# Fitting a nanobody to a Bacteroidota nucleotidyltransferase domain

How does a binder grip a surface that mixes acids, bases and greasy side chains? Burying the hydrophobic parts can pay, but any charge or backbone group stripped of water needs a new partner. That is the problem posed by this site on a nucleotidyltransferase domain-containing protein from Bacteroidota, and the binder here is a nanobody.

Target sequence: MNIVETVKKEINKISANNDVILFGSRARGDHKRESDWDFLILLGKDAISKKEKKEIRERLYEIELATDQVISSIIHTKSEWEKRAVTPIYQIIKEQGFRA

Starting nanobody: EVQLLESGGGLVQPGGSLRLSCAASGRTFSDHNMGWFRQAPGKGREFVATIRAFRGATYYGDSVKGRFTISRDNSKNTAYLQMNSLRAEDTAVYYCAAADADSYGSSNPYLYPYWGQGTQVTVSS

Predicted structure:
């Protein structure tokens, strides 16, 4: 089971309406063996509670333990993410992101 | 808001040691992932180390593994970078960074919305 598929499956358990987008060196293909797995996680809901963010972090941590990999993430609602369209990170992910 | 102030930079001989400190102000320091980045003249920003708020996990750039140690003291709202076995190529401005509570930052600088002003480290014989 690859890490991208596993992350998507775990996020589906929290919210079926979601986008999981790989970005960074793993999406570009110029990564090193030790490079992070960088994900943008978008939930199709109005707000994400502190409890939900903790649940996502716990599930990602369990994946790190099982795979001996480092996972970095940005977690937003879909609407909150669109408000960040002018930021460099938004443009980087738009250009290089790979939807899981 | 988080404001960050680095200290502890200076001139050191090759093989020497320095300890950088990053004093943070803000209510929830213990919730932020803390990182160190560096920038040599004419180069891009390089990841050095990160320490997560969650479980205190640490990660290091390849060029510093085994020589540098990141730590944090939540009671003092301070992150530290212990730099041992310094080399000329470690010469750079070192920046402390903090990730927002809703970001899970690691080696990617775009995951860190808060940055200090930097402290110069010069390794020269």
């Amino acid at each position: 089971m690859n890490i991208v598929e596993t992350v998507k499956k775990e996020i589906n358990k929290i919210s079926a309406n979601n986008d999981v987008i790989l970005f960074g060196s793993r999406a570009r293909g110029d990564h090193k063996r030790e490079s992070d797995w960088d994900f943008l996680i978008l939930l199709g809901k109005d707000a994400i509670s502190k409890k939900e963010k903790k649940e996502i972090r716990e599930r990602l941590y369990e994946i790190e333990l099982a795979t001996d990999q480092v996972i970095s993430s940005i977690i937003h609602t879909k609407s909150e993410w669109e408000k960040r369209a002018v930021t460099p990170i938004y443009q980087i992910i738009k250009e290089q992101g790979f939807r899981a | 808001e988080v404001q960050l102030l680095e200290s502890g930079g200076g001139l050191v001989q090759p093989g020497g040691s320095l300890r950088l400190s990053c004093a943070a102000s803000g209510r929830t320091f213990s919730d932020h992932n803390m990182g160190w980045f560096r920038q040599a003249p004419g180069k891009g920003r390089e990841f050095v180390a990160t320490i997560r708020a969650f479980r205190g996990a640490t990660y290091y750039g390849d060029s510093v593994k085994g020589r540098f140690t990141i730590s944090r003291d939540n009671s003092k709202n301070t992150a530290y970078l212990q730099m041992n076995s310094l080399r000329a190529e470690d010469t750079a401005v070192y920046y402390c960074a903090a990730a927002d509570a809703d970001s899970y930052g690691s080696s990617n600088p775009y995951l860190y919305p808060y940055w200090g002003q930097g402290t110069q480290v010069t390794v020269s014989s």

All structures here are generated by a model, and the effects on binding are computed from them, not measured. Residues are numbered sequentially along each chain, not by an antibody scheme.

At the start, the nanobody's CDR2 loop meets a target helix carrying Glu58, Tyr61 and Glu64, while CDR3 runs along the target strand around Ser73 and reaches Asp36. Every mutation is in the nanobody, and each trial is compared with the template, the best design so far.

1. What does N108T do in CDR3? Predicted binding is essentially unchanged. Asn108 only grazes the target's Phe23, Asp36 and Asp38, whereas threonine hydrogen-bonds to Asp38. The new bond brings no clear benefit, so the template keeps asparagine.

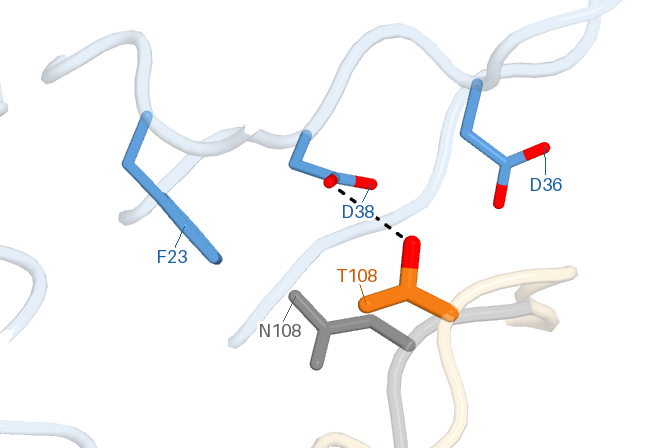
N108T beside the target's Phe23, Asp36 and Asp38, with the old side chain gray, the new one orange and target residues blue. These views use one predicted model apiece and draw its polar contacts as dashes; only those that persist from model to model count as bonds in the text.

2. How does S106E fare in the same loop? It is a poorer predicted binder. Ser106 hydrogen-bonds to the target's Asp36, and glutamate would bring a negative charge close to that acid. Repulsion is plausible, but the model cannot place this variant reliably, so its contacts are uncertain.

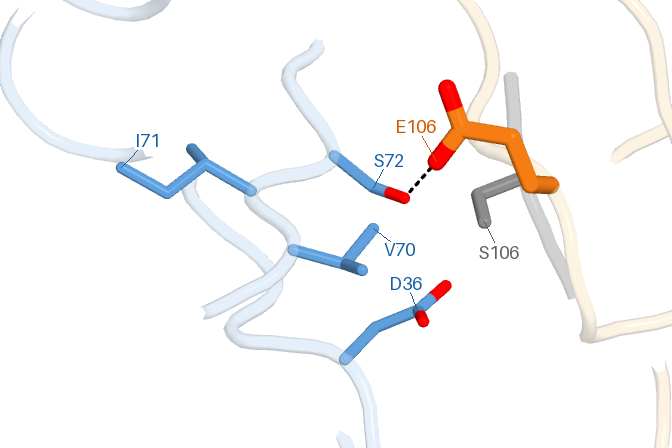
S106E with the target's Asp36, Val70, Ile71 and Ser72.

3. What happens when R52N in CDR2 joins S107T in CDR3? The pair is about as likely to bind as the template, by the model. Asn52 gives up arginine's salt bridge to the target's Glu64 and its hydrogen bond to the Ile71 backbone. Thr107 keeps serine's bonds to Asp36 and adds packing there, while the nanobody's Tyr59 settles against Glu64. Gains may offset losses, and neither mutation is kept.

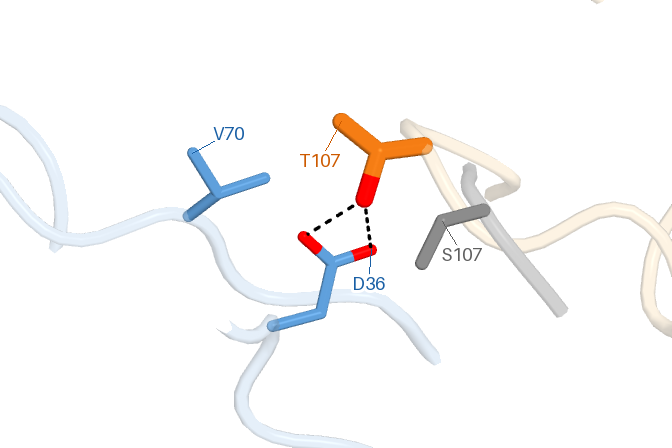
S107T with the target's Asp36 and Val70.

4. What about F54L and R55L together in CDR2? There is no clear predicted gain or loss. Phe54 rests on the target's Glu58 and Tyr61, while Leu54 lies against Lys54, Arg57 and Glu58. Leu55 loses arginine's salt bridge to Glu58 but still covers Tyr61. Leucines seem adequate along this helix, though the template stays as it is.

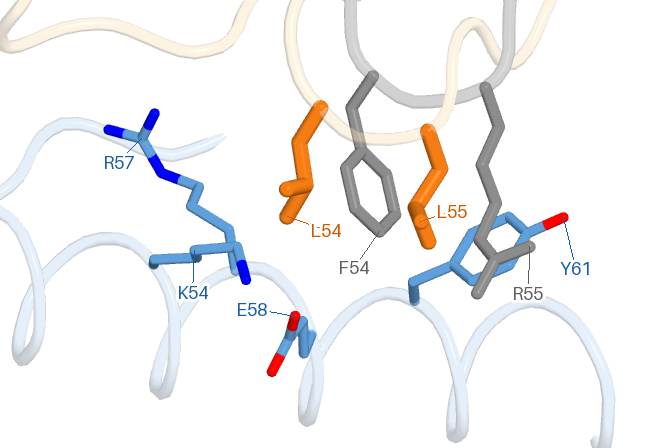
F54L and R55L with the target's Lys54, Arg57, Glu58 and Tyr61.

5. Does G105S in CDR3 make a difference? Predicted binding holds about level. Gly105 brushes the target's Ser72, and serine brushes Ser73 as well, but its hydroxyl finds no steady partner on the target. Glycine stays.

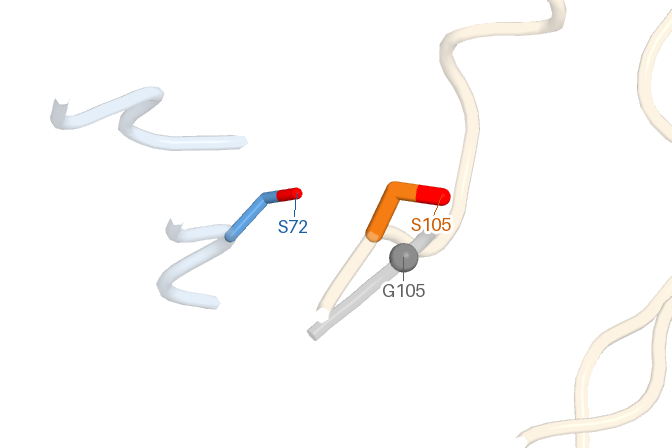
G105S beside the target's Ser72.

6. How does CDR3 respond to S103I? The model predicts much the same binding. Ser103 makes glancing contact with the target's Arg57 and Ser73, and isoleucine does so with Ser73 and Ile74. The extra hydrophobic bulk never packs firmly and is not adopted.

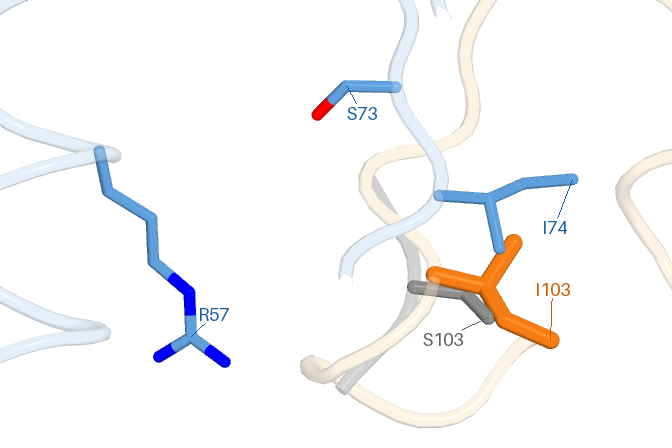
S103I with the target's Arg57, Ser73 and Ile74.

7. What comes of pairing R55L with the CDR3 mutation Y110V? The complex is predicted to be about as stable as before. Leu55 again keeps the target's Tyr61 and loses the Glu58 salt bridge. Tyr110 spreads over the target's Pro88, Ile89 and Ile92, while valine reaches only Ile89, which suggests that the ring is dispensable. The template is unchanged.

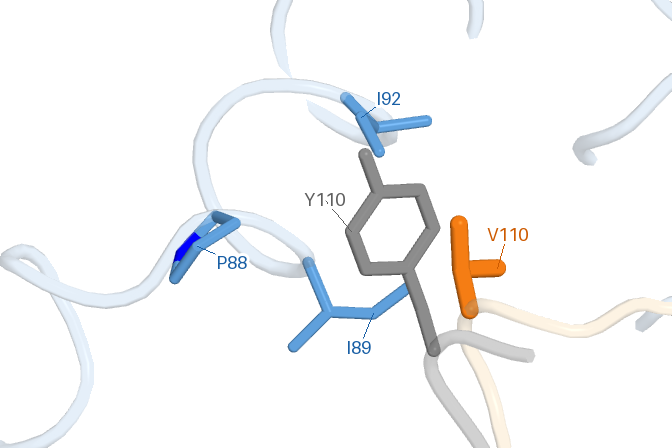
Y110V with the target's Pro88, Ile89 and Ile92.

8. What does S107T do alone? Predicted binding is unchanged, and serine stays. Threonine preserves the backbone and side-chain hydrogen bonds to the target's Asp36 and adds some packing. Its neutrality here suggests that it was not masking a large cost from R52N in trial 3.

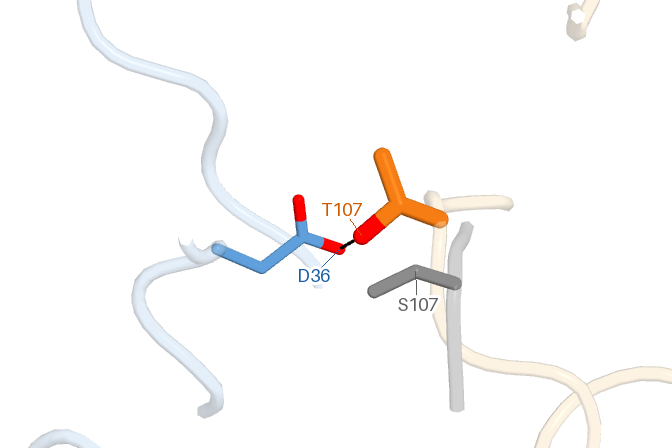
S107T beside the target's Asp36.

9. What is the effect of P113A, late in CDR3? It is a predicted gain, and Ala113 enters the template. Neither residue holds any lasting contact with the target, and the nanobody's Asp102 actually loses packing against the target's Lys53. The contacts do not explain the result, though removing proline's ring may let the loop relax.

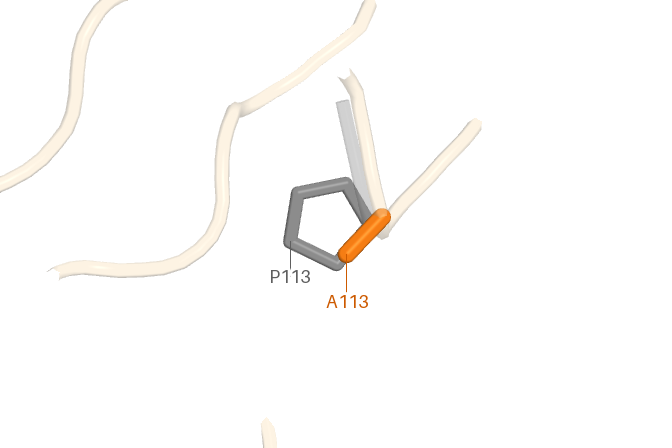
P113A, with no target residue near enough to draw.

10. How do Y104S and L111F work together in CDR3? They are predicted to stabilize the complex, and both are carried forward. Ser104 gives up tyrosine's packing against the target's Arg57, keeps the backbone pairing with Ser73 and adds a hydrogen bond to that residue's backbone. Leu111 contacts just Ile74, whereas phenylalanine also reaches the target's Phe23, Asp38, Ser72 and Ser73. A small polar residue and a broad ring plausibly suit this strand, but their shares of the gain cannot be separated.

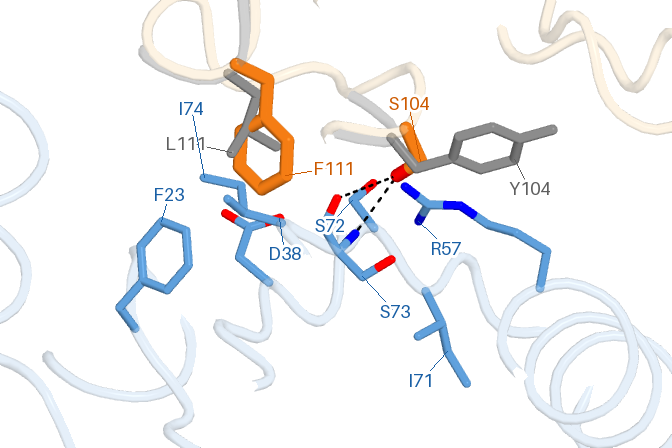
Y104S and L111F with the target's Phe23, Asp38, Arg57 and Ile71 through Ile74.

11. Where does S103Q leave the design? Predicted binding is reduced, so serine remains. Glutamine lies against the target's Ile74, which serine only skims along with Arg57 and Ser73. More contact is not enough, perhaps because it puts a polar amide against a hydrocarbon that cannot hydrogen-bond to it.

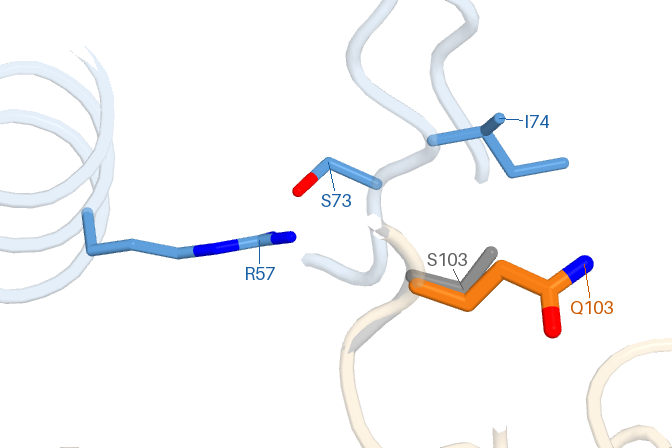
S103Q with the target's Arg57, Ser73 and Ile74.

12. What follows from Y110D? The nanobody is more likely to bind, by the model, and Asp110 joins the template. Tyrosine here contacts the target's Ile89 and Ile92, and aspartate only Ile89. Meanwhile the backbone of the nanobody's Ala101 regains a hydrogen bond to the target's Arg57 that was lost in trial 10. An acid is no natural match for isoleucine, so the benefit may come indirectly, through the way the loop sits.

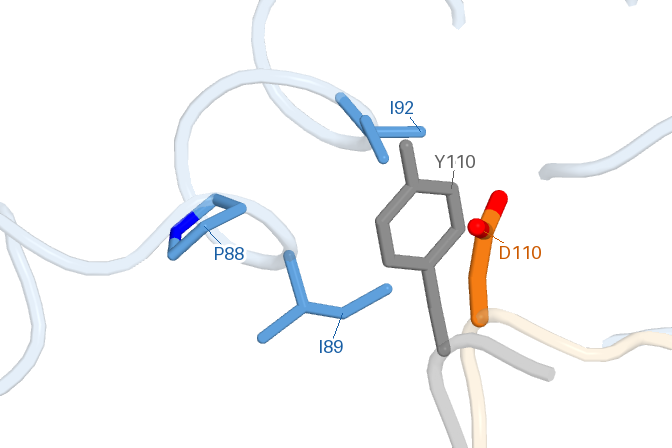
Y110D with the target's Pro88, Ile89 and Ile92.

13. How does R55G play out in CDR2? It is a large predicted loss, and arginine stays. Glycine forfeits both the salt bridge to the target's Glu58 and the packing against Tyr61. Leucine, tolerated in paired mutations on an earlier template, gave up only the salt bridge. Covering Tyr61 may therefore matter more than charge, although glycine could also loosen the loop.

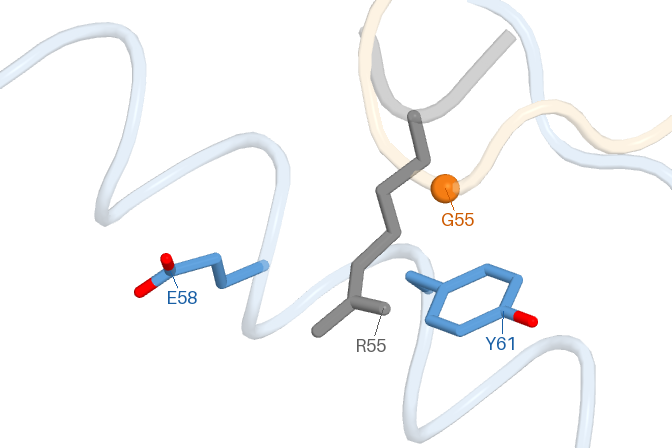
R55G with the target's Glu58 and Tyr61.

14. And S103G in CDR3? It is predicted to destabilize the complex sharply, and is dropped. Glycine skims the target's Arg57, Ser73 and Ile74 just as serine does, but the nanobody's Ala101 loses its backbone bond to Arg57. Since the direct contacts hardly change, added backbone flexibility is a reasonable suspect.

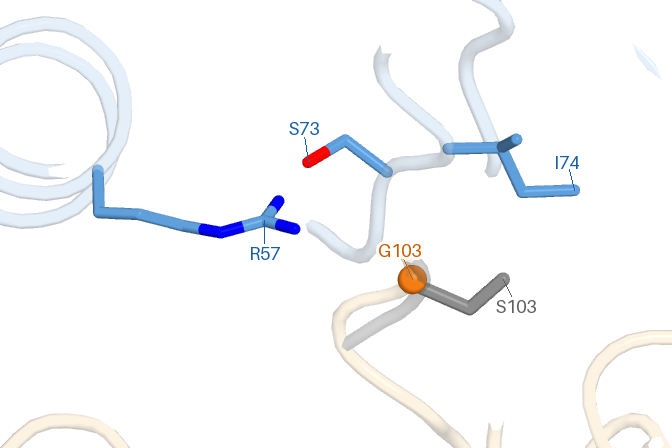
S103G with the target's Arg57, Ser73 and Ile74.

15. What do A101P and S103Y do together in CDR3? They make a better predicted binder and become part of the template. Pro101 retains alanine's backbone hydrogen bond to the target's Arg57 and may stiffen the loop. Tyr103 turns serine's light touch on the target's Ile74 into real packing, with a ring that may suit it better than glutamine's amide. Neither mutation is tested alone, so the credit belongs to the pair.

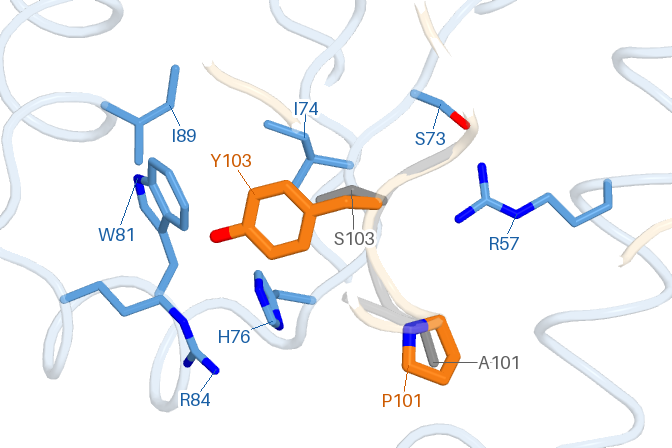
A101P and S103Y with the target's Arg57, Ser73, Ile74, His76, Trp81, Arg84 and Ile89.

16. What does A99E do at the base of CDR3? Predicted binding is greatly reduced, and alanine stays. Neither residue engages the target, yet CDR2 suffers: the nanobody's Arg52, Phe54 and Arg55 lose their respective contacts with the target's Ser72, Arg57 and Glu58. A larger, charged side chain here may disturb how the loops are seated.

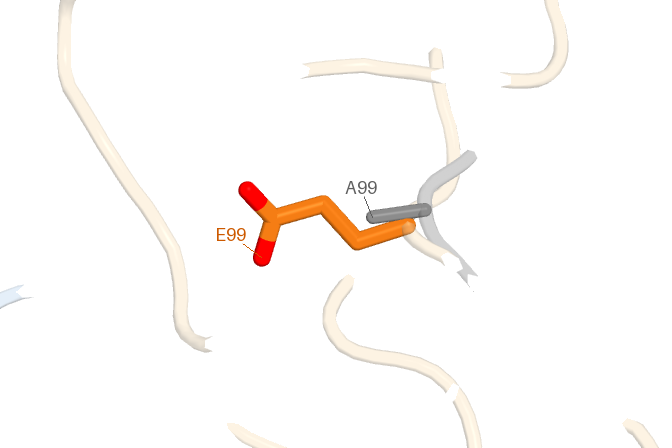
A99E, with no target residue near enough to draw.

The best design is the template from trial 15, carrying A101P, S103Y, Y104S, Y110D, L111F and P113A, all in CDR3. It is a far better predicted binder than the starting nanobody, and the model is confident in its interface.

Final nanobody: EVQLLESGGGLVQPGGSLRLSCAASGRTFSDHNMGWFRQAPGKGREFVATIRAFRGATYYGDSVKGRFTISRDNSKNTAYLQMNSLRAEDTAVYYCAAADPDYSGSSNPDFYAYWGQGTQVTVSS

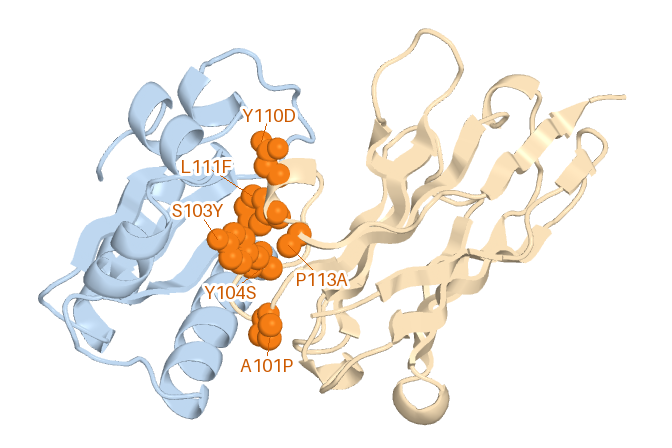
The whole final complex, with the target pale blue, the nanobody pale orange and side chains that differ from the start as orange spheres.

So what does this target want? Along its strand, the predictions favor a CDR3 that pairs backbone to backbone, through Asp102 with the target's Ile75 and Ser104 with its Ser73. They favor aromatic side chains at nanobody positions 103 and 111 against the target's Ile74, alongside Pro101 and a small Ser104, though these gains came in pairs. Small hydrogen-bond donors at 106 to 108 suit the target's Asp36 and Asp38, and the nanobody's Asp102 answers the charge of the target's Lys53.

Along the helix, the model favors CDR2 side chains at 54 and 55 big enough to cover the surface around the target's Tyr61. Arg52 and Arg55 complement the target's Glu64 and Glu58, but those salt bridges appear replaceable. At the nanobody's 110 and 113, aspartate and alanine are preferred to tyrosine and proline, for reasons the contacts leave open.

The predictions argue against glycine at nanobody positions 55 and 103, glutamine at 103, and glutamate at 106 or at 99, even though position 99 has no steady contact with the target.